Researcher: The target is alanine--tRNA ligase from unclassified Pelagibacteraceae, possibly a single domain of it.

Target sequence: MLYLEDNYKKEFQTSIIKTIENKIFLKETFFYARSGGQPGDQGTITIENKKLNVIDTVKEEGLFAHIVDQEVNISEGTLISAKILWEKRHRHMRMHTTMHLLCSVLPFYVTGGQIGYEKSRIDFDLGENKYDVQILESQINKLIEEDHMVSYQWITKQELDANPSLVRTLSVQPPNVSGKIRLVKIGEIDLQPCGGTHVKTTKEIKKFKFIKFESKGKQNKRIHFKVED

Starting nanobody, numbered sequentially: QVQLVETGGGLVQPGGSLKLSCAASGSTIIRYEMGWYRQAPGKQRELVATMDVLGNTKSEDSVKGRFTISRDNAKNTVYLQMNSLKPEDTAVYYCNAERLFGFPRNYWGQGTQVTVSS

Modelled complex:
Amino acid sequence: MLYLEDNYKKEFQTSIIKTIENKIFLKETFFYARSGGQPGDQGTITIENKKLNVIDTVKEEGLFAHIVDQEVNISEGTLISAKILWEKRHRHMRMHTTMHLLCSVLPFYVTGGQIGYEKSRIDFDLGENKYDVQILESQINKLIEEDHMVSYQWITKQELDANPSLVRTLSVQPPNVSGKIRLVKIGEIDLQPCGGTHVKTTKEIKKFKFIKFESKGKQNKRIHFKVED
Amino acid sequence: QVQLVETGGGLVQPGGSLKLSCAASGSTIIRYEMGWYRQAPGKQRELVATMDVLGNTKSEDSVKGRFTISRDNAKNTVYLQMNSLKPEDTAVYYCNAERLFGFPRNYWGQGTQVTVSS
């Protein structure tokens, strides 16, 4: 999962492990595989002069399948250049970091989430709590303007269990990579497990806009939002 | 590091009113769950009222309808309006700022004395 090491690697070169129907498996990839409510990356794979459109990236049997828009039969070891569709990836990163800012101001468990290009949603176990949308929008945009640094650290499962303040989800376990769990740290304002891609600083989000509130059951509330330029 | 300073305590007659202030510095109060607690002589510190980060308030049954927590974000200050005061409200009142997720924080003020006496 090389994207965990560098969220901003947009282009890279590698070799093919195998192809199966419309799926390409690479020796190394910076493409994000669909997980945790974040869509899989799109982009292109170029072999000599031929471009193949990657329309999704998914995890299959411990490997990343780069799904292209046609059937392919390409030899193992073939060198390729890959390019991530950065406009979509970067928008997803802005949305994902915004979700962490929402977690920092809403001290409730997250029960779901989905990142989109135009809009995103995050679900909280708010119970019967009321909120003021204008205050929420102001708080998030203030955190964006303050330009907090986004950084990463790795802990063991034992360290996570010893620090329950880190757990923000009720139903989804954090990704475990070789016995380690990655935390995403946003300045001194948020710290939680996350395997997704994020911006470098909160100002890169630009602007948060609340769209609507939706009830998803007795206690679950859904916040729809977007980011603006 | 958040610092909390309470003011507004004093001596008041039964049935009177007081308004306590809790001025915060070092961080903005809107990021914290704010609370007022009190401790009478020989008793444990007890919760009086809270305001969550969303602005929702709760008051304990013993003070419900008489005490109201509020805030002024521009002054970075939390208030406790105390009406219909009774002798049993006599205590040192403490302001609290708390955050439980990610980077847990728990800050207390030094307290202000409220005495309800004839």

Modeller: Every structure and binding outcome here comes from computation rather than experiment.

Researcher: The first trial changes the nanobody's valine 53 to tyrosine, in CDR2. What does the valine touch?

Modeller: The starting design has no reliable pose, so its contacts are unknown. The substitution is predicted to be harmful, and the larger aromatic side chain leaves the pose uncertain.

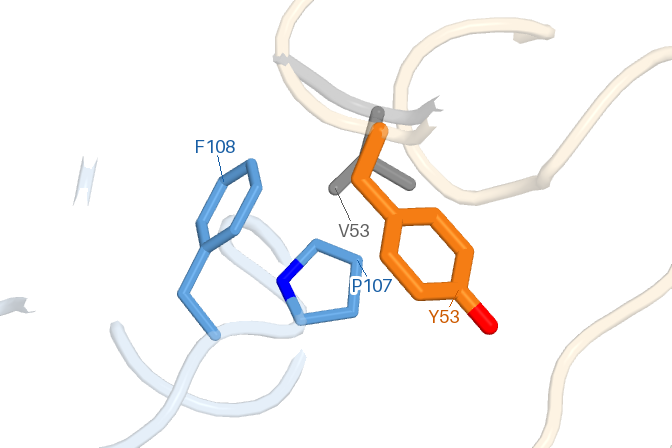
Valine 53 to tyrosine near target Pro107 and Phe108, with the old binder laid onto the new pose, the old side chain gray, the new orange and target residues blue. Here and below, any dashes link polar atoms that lie close in one sampled model; only those that persist from model to model count as bonds in the text.

Researcher: What about arginine 31 to lysine, in CDR1, together with valine 53 to leucine?

Modeller: Neither original residue has dependable contacts. The pair is a predicted loss. Charge and hydrophobicity are conserved, but the pose remains unsettled and the two effects cannot be separated.

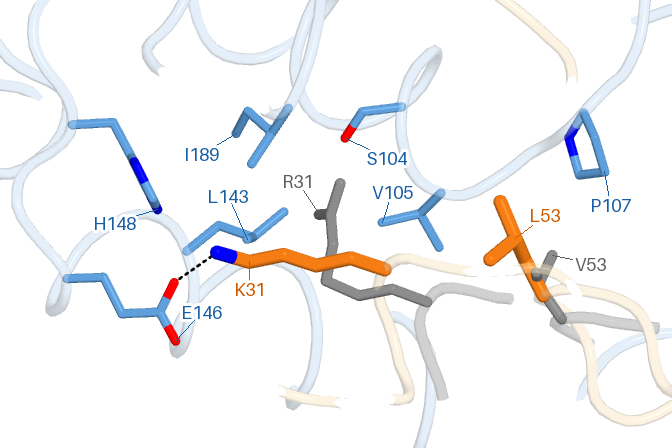
Arginine 31 to lysine and valine 53 to leucine near target Val105, Pro107 and Glu146.

Researcher: And arginine 31 to phenylalanine?

Modeller: The arginine has no established partner, and this variant is a poorer predicted binder. Trading charge for a ring gives no trustworthy pose to explain why.

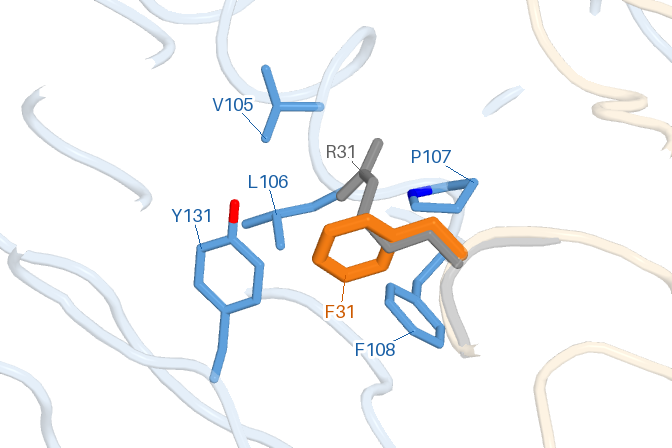
Arginine 31 to phenylalanine near target Val105, Phe108 and Tyr131, with the old binder laid onto the new pose.

Researcher: In CDR3, how does phenylalanine 101 to methionine fare?

Modeller: The ring's contacts are unknown too. The swap is predicted to be harmless, with no clear gain. The pose stays unresolved, and the starting design remains the parent sequence.

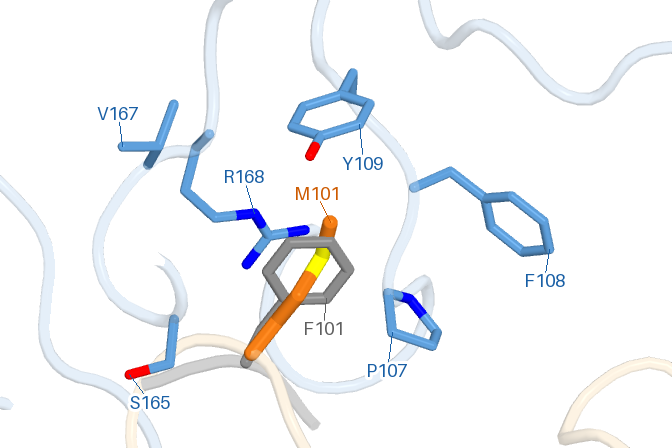
Phenylalanine 101 to methionine near target Pro107, Phe108, Tyr109 and Arg168.

Researcher: Suppose the charge is reversed, with arginine 31 to glutamate?

Modeller: Again starting from no known contacts, that is predicted to be harmful. The glutamate cannot be placed reliably, so I cannot blame a particular repulsion.

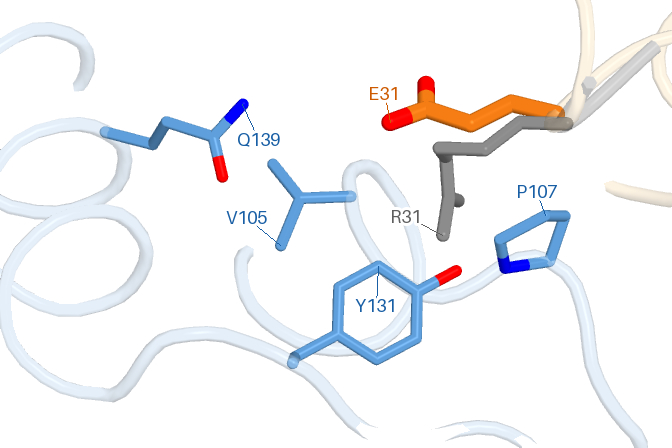
Arginine 31 to glutamate near target Val105, Tyr131 and Gln139, with the old binder laid onto the new pose.

Researcher: What does leucine 54 to histidine do, in CDR2?

Modeller: The leucine's partners are undetermined, and replacing it is a predicted loss. Histidine is more polar, but the pose is still too doubtful to say whether that matters.

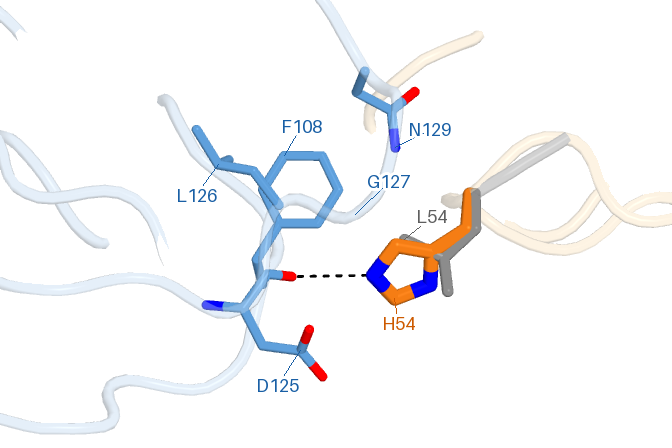
Leucine 54 to histidine near target Phe108, Leu126 and Asn129, with the old binder laid onto the new pose.

Researcher: And aspartate 52 to asparagine, in the same loop?

Modeller: The aspartate has no assignable contacts. This is a large predicted gain, and it becomes the parent sequence. The nanobody now has a confident pose, with its Asn52 hydrogen bonding to target Asn129. Asparagine keeps the size, drops the negative charge and adds a hydrogen bond donor, which probably suits this spot.

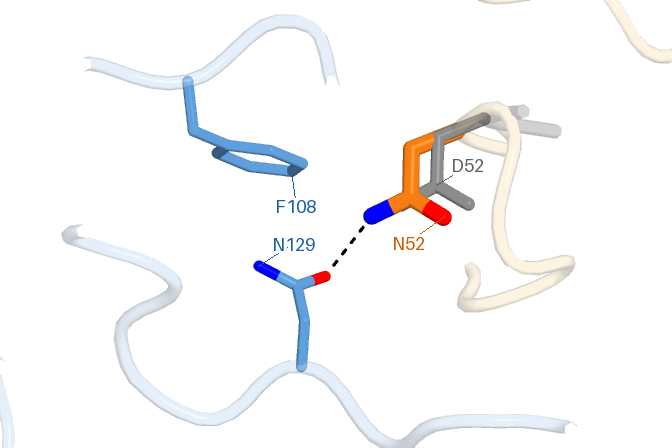
Aspartate 52 to asparagine beside target Phe108 and Asn129.

Researcher: On that parent, what about arginine 31 to lysine with phenylalanine 101 to valine?

Modeller: The nanobody's Arg31 forms a salt bridge with target Glu146, though close to the like charge of target Lys142. Its Phe101 rests against target Pro107, Phe108, Tyr109 and Arg168. The variant is a far poorer predicted binder, and the pose becomes unreliable. Valine may be too short for that patch, but the lysine could also be responsible.

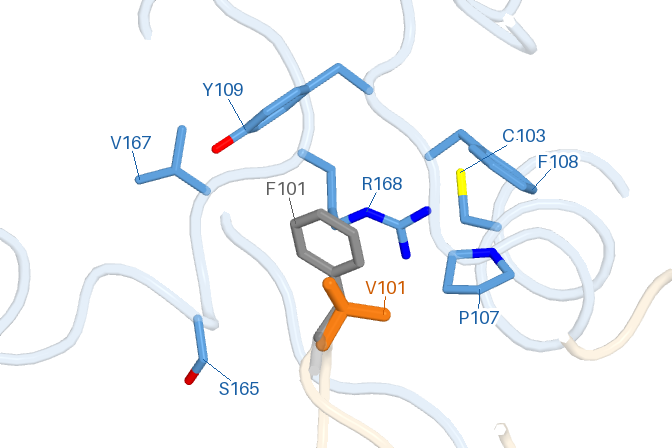
Phenylalanine 101 to valine near target Pro107, Phe108, Tyr109 and Arg168.

Researcher: How about asparagine 56 to glycine, in CDR2?

Modeller: The asparagine lies against target Asn129 and hydrogen bonds to the backbone of target Lys130. Removing it is predicted to be harmful. Glycine only grazes those residues, and the missing hydrogen bond is a likely cause.

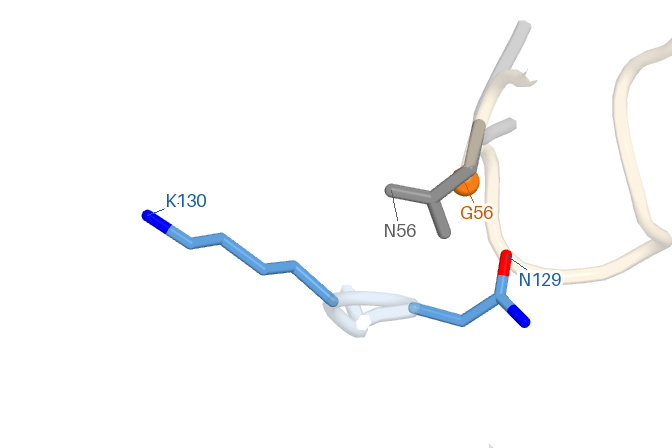
Asparagine 56 to glycine beside target Asn129 and Lys130.

Researcher: What happens with phenylalanine 101 to methionine now that Asn52 is in the nanobody?

Modeller: The ring covers target Pro107, Phe108, Tyr109 and Arg168. This time the substitution is predicted to be helpful, and it is carried forward. Methionine keeps the same partners, and its flexible chain may fit them more closely. Elsewhere, the nanobody's Arg31 is no longer near target Lys142, which could also help. The uncertain pose may have masked this benefit earlier.

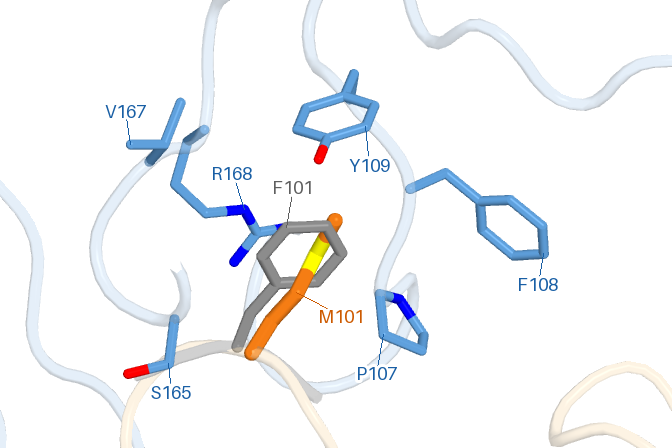
Phenylalanine 101 to methionine against target Pro107, Phe108, Tyr109 and Arg168.

Researcher: Next door in CDR3, what about leucine 100 to lysine?

Modeller: The leucine only brushes target Ser165. The variant is a better predicted binder and becomes the parent sequence. Lysine makes equally little contact, so the interface does not explain the gain.

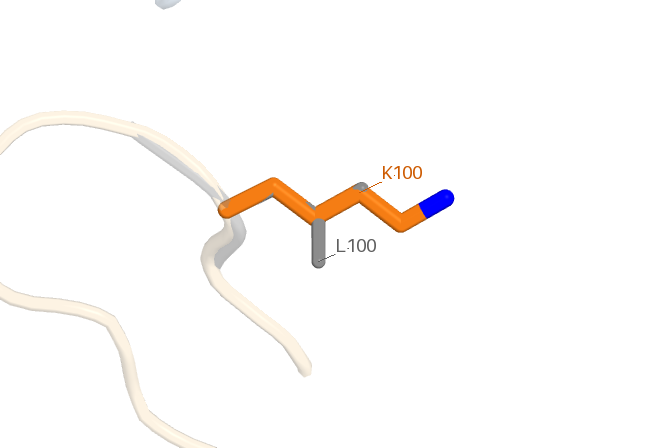
Leucine 100 to lysine, with no target residue close enough to be drawn.

Researcher: How does arginine 31 to phenylalanine fare on this parent?

Modeller: Here the arginine leans on target Ile189. Replacing it is a large predicted loss. The ring contacts target Val105 and Leu143 instead. Those are reasonable hydrophobic partners, so losing Ile189 may matter, though that is only an inference.

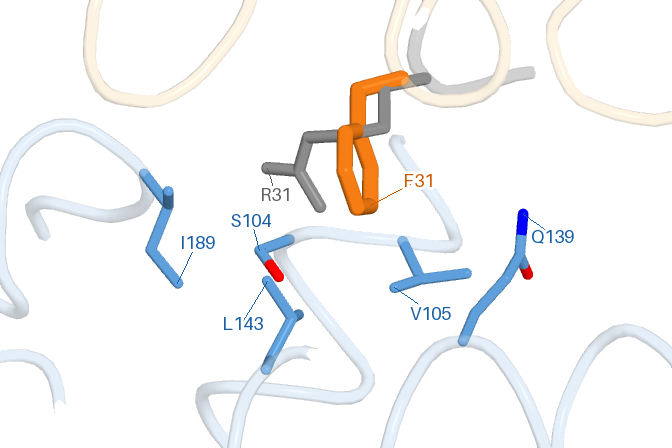
Arginine 31 to phenylalanine near target Val105, Leu143 and Ile189.

Researcher: And leucine 54 to asparagine?

Modeller: The leucine now nestles among target Phe108, Asn129, Lys130 and Tyr131. The substitution is predicted to be very harmful, and no dependable pose survives. A polar amide probably cannot replace hydrophobic packing against those rings, which would also fit the histidine result.

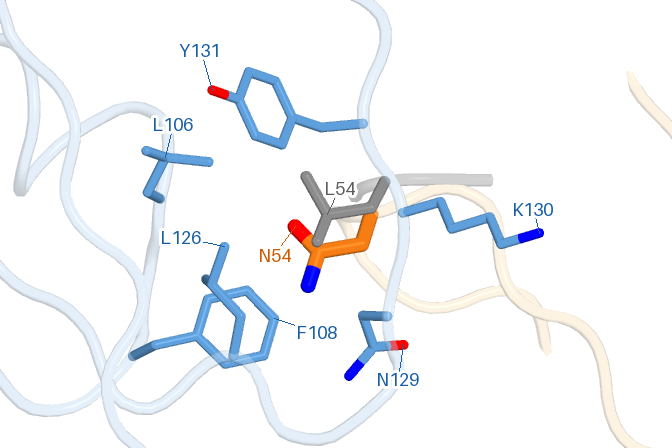
Leucine 54 to asparagine near target Phe108, Asn129 and Tyr131, with the variant laid onto the earlier design's pose.

Researcher: What of arginine 31 to lysine combined with leucine 54 to alanine?

Modeller: The arginine touches target Ile189, and the leucine occupies that same aromatic site. Together they give a much poorer predicted binder, without a reliable pose. Alanine plausibly leaves the site underfilled, but this trial cannot separate its effect from the lysine's.

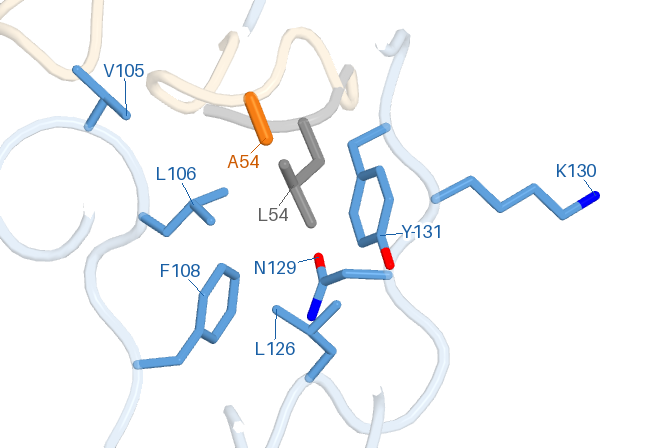
Leucine 54 to alanine near target Phe108, Asn129, Lys130 and Tyr131.

Researcher: In CDR3, what does proline 104 to threonine do?

Modeller: The proline sits against target Ser165. The change is predicted to be harmless but no improvement, so the parent sequence keeps proline. Threonine hardly reaches the serine, suggesting that this contact contributes little.

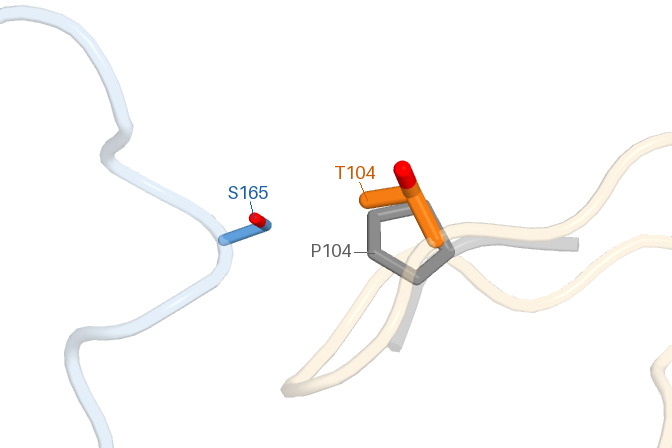
Proline 104 to threonine beside target Ser165.

Researcher: What about arginine 31 to phenylalanine together with arginine 105 to glycine, in CDR3?

Modeller: The nanobody's Arg31 rests on target Ile189, and its Arg105 forms a salt bridge with target Glu188. The pair is a predicted gain, and both are carried forward. Phe31 now packs against target Ser104, Leu143 and Ile189, while Gly105 makes no lasting contact. The nanobody also gives up Ile30's packing on target Gln139, Asn56's packing on target Asn129, and Arg99's hydrogen bond to the target Ser104 backbone.

Phenylalanine alone was a large predicted loss on the same parent, so the glycine changes its effect, perhaps by letting the loops shift until the ring reaches target Ile189. Whether glycine would help alone is unknown.

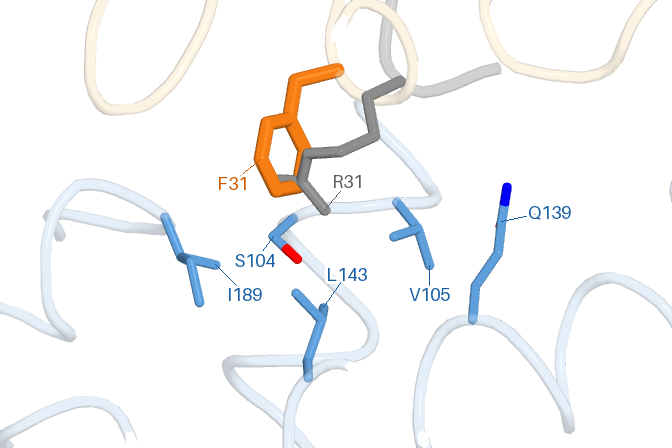
Arginine 31 to phenylalanine near target Ser104, Leu143 and Ile189.

Researcher: And asparagine 56 to arginine?

Modeller: The asparagine still hydrogen bonds to the target Lys130 backbone. This substitution is a large predicted loss. Arginine loses that bond and only skims target Glu128 and Asn129, forming no salt bridge. As with glycine, the short amide's hydrogen bond seems to be what is missed.

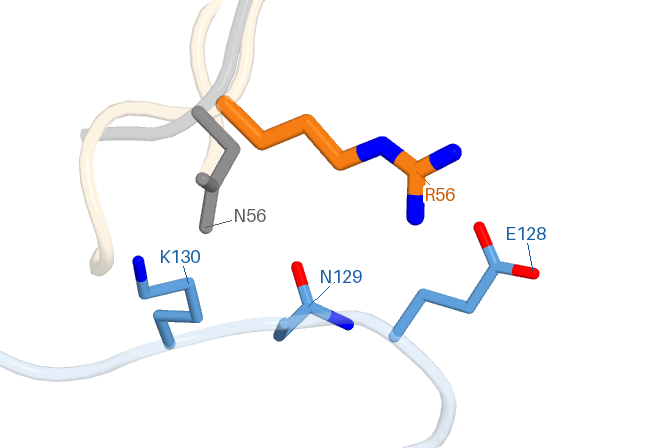
Asparagine 56 to arginine near target Glu128, Asn129 and Lys130.

Researcher: Which design comes out best overall?

Modeller: The one carrying Phe31, Asn52, Lys100, Met101 and Gly105. It is a far better predicted binder than the start, with a confident modelled interface.

Its sequence: QVQLVETGGGLVQPGGSLKLSCAASGSTIIFYEMGWYRQAPGKQRELVATMNVLGNTKSEDSVKGRFTISRDNAKNTVYLQMNSLKPEDTAVYYCNAERKMGFPGNYWGQGTQVTVSS

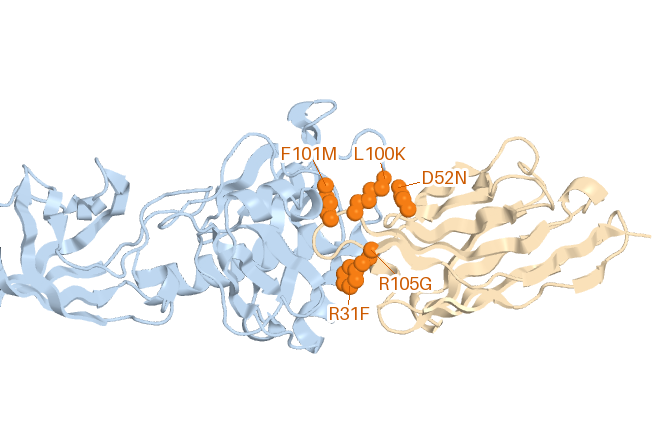
The whole final complex, with the target pale blue, the binder pale orange and the side chains that differ from the start as orange spheres.

Researcher: What does this target want from a binder?

Modeller: The predictions favor hydrophobic packing around the target's Pro107–Tyr109 loop, supported by short polar side chains. The nanobody's Val53 meets target Val105 and Pro107, its Leu54 meets target Phe108, Asn129 and Tyr131, and its flexible Met101 spans the loop and target Arg168. They favor asparagine at nanobody positions 52 and 56, hydrogen bonding to target Asn129 and the Lys130 backbone. At nanobody position 31 they favor phenylalanine against target Leu143 and Ile189, but only alongside Gly105. Lysine at 100 is favored for unclear reasons.

CDR3 also supplies contacts that no trial probes directly. Its Phe103 packs on target Lys185 and Glu188 through Leu191, while Arg99 and the Gly102 backbone hydrogen bond to the backbones of target Ile189 and Ser165, respectively.

In the nanobody, the predictions argue against aspartate at 52, polar replacements at 54, glycine or arginine at 56, and phenylalanine at 31 while Arg105 remains.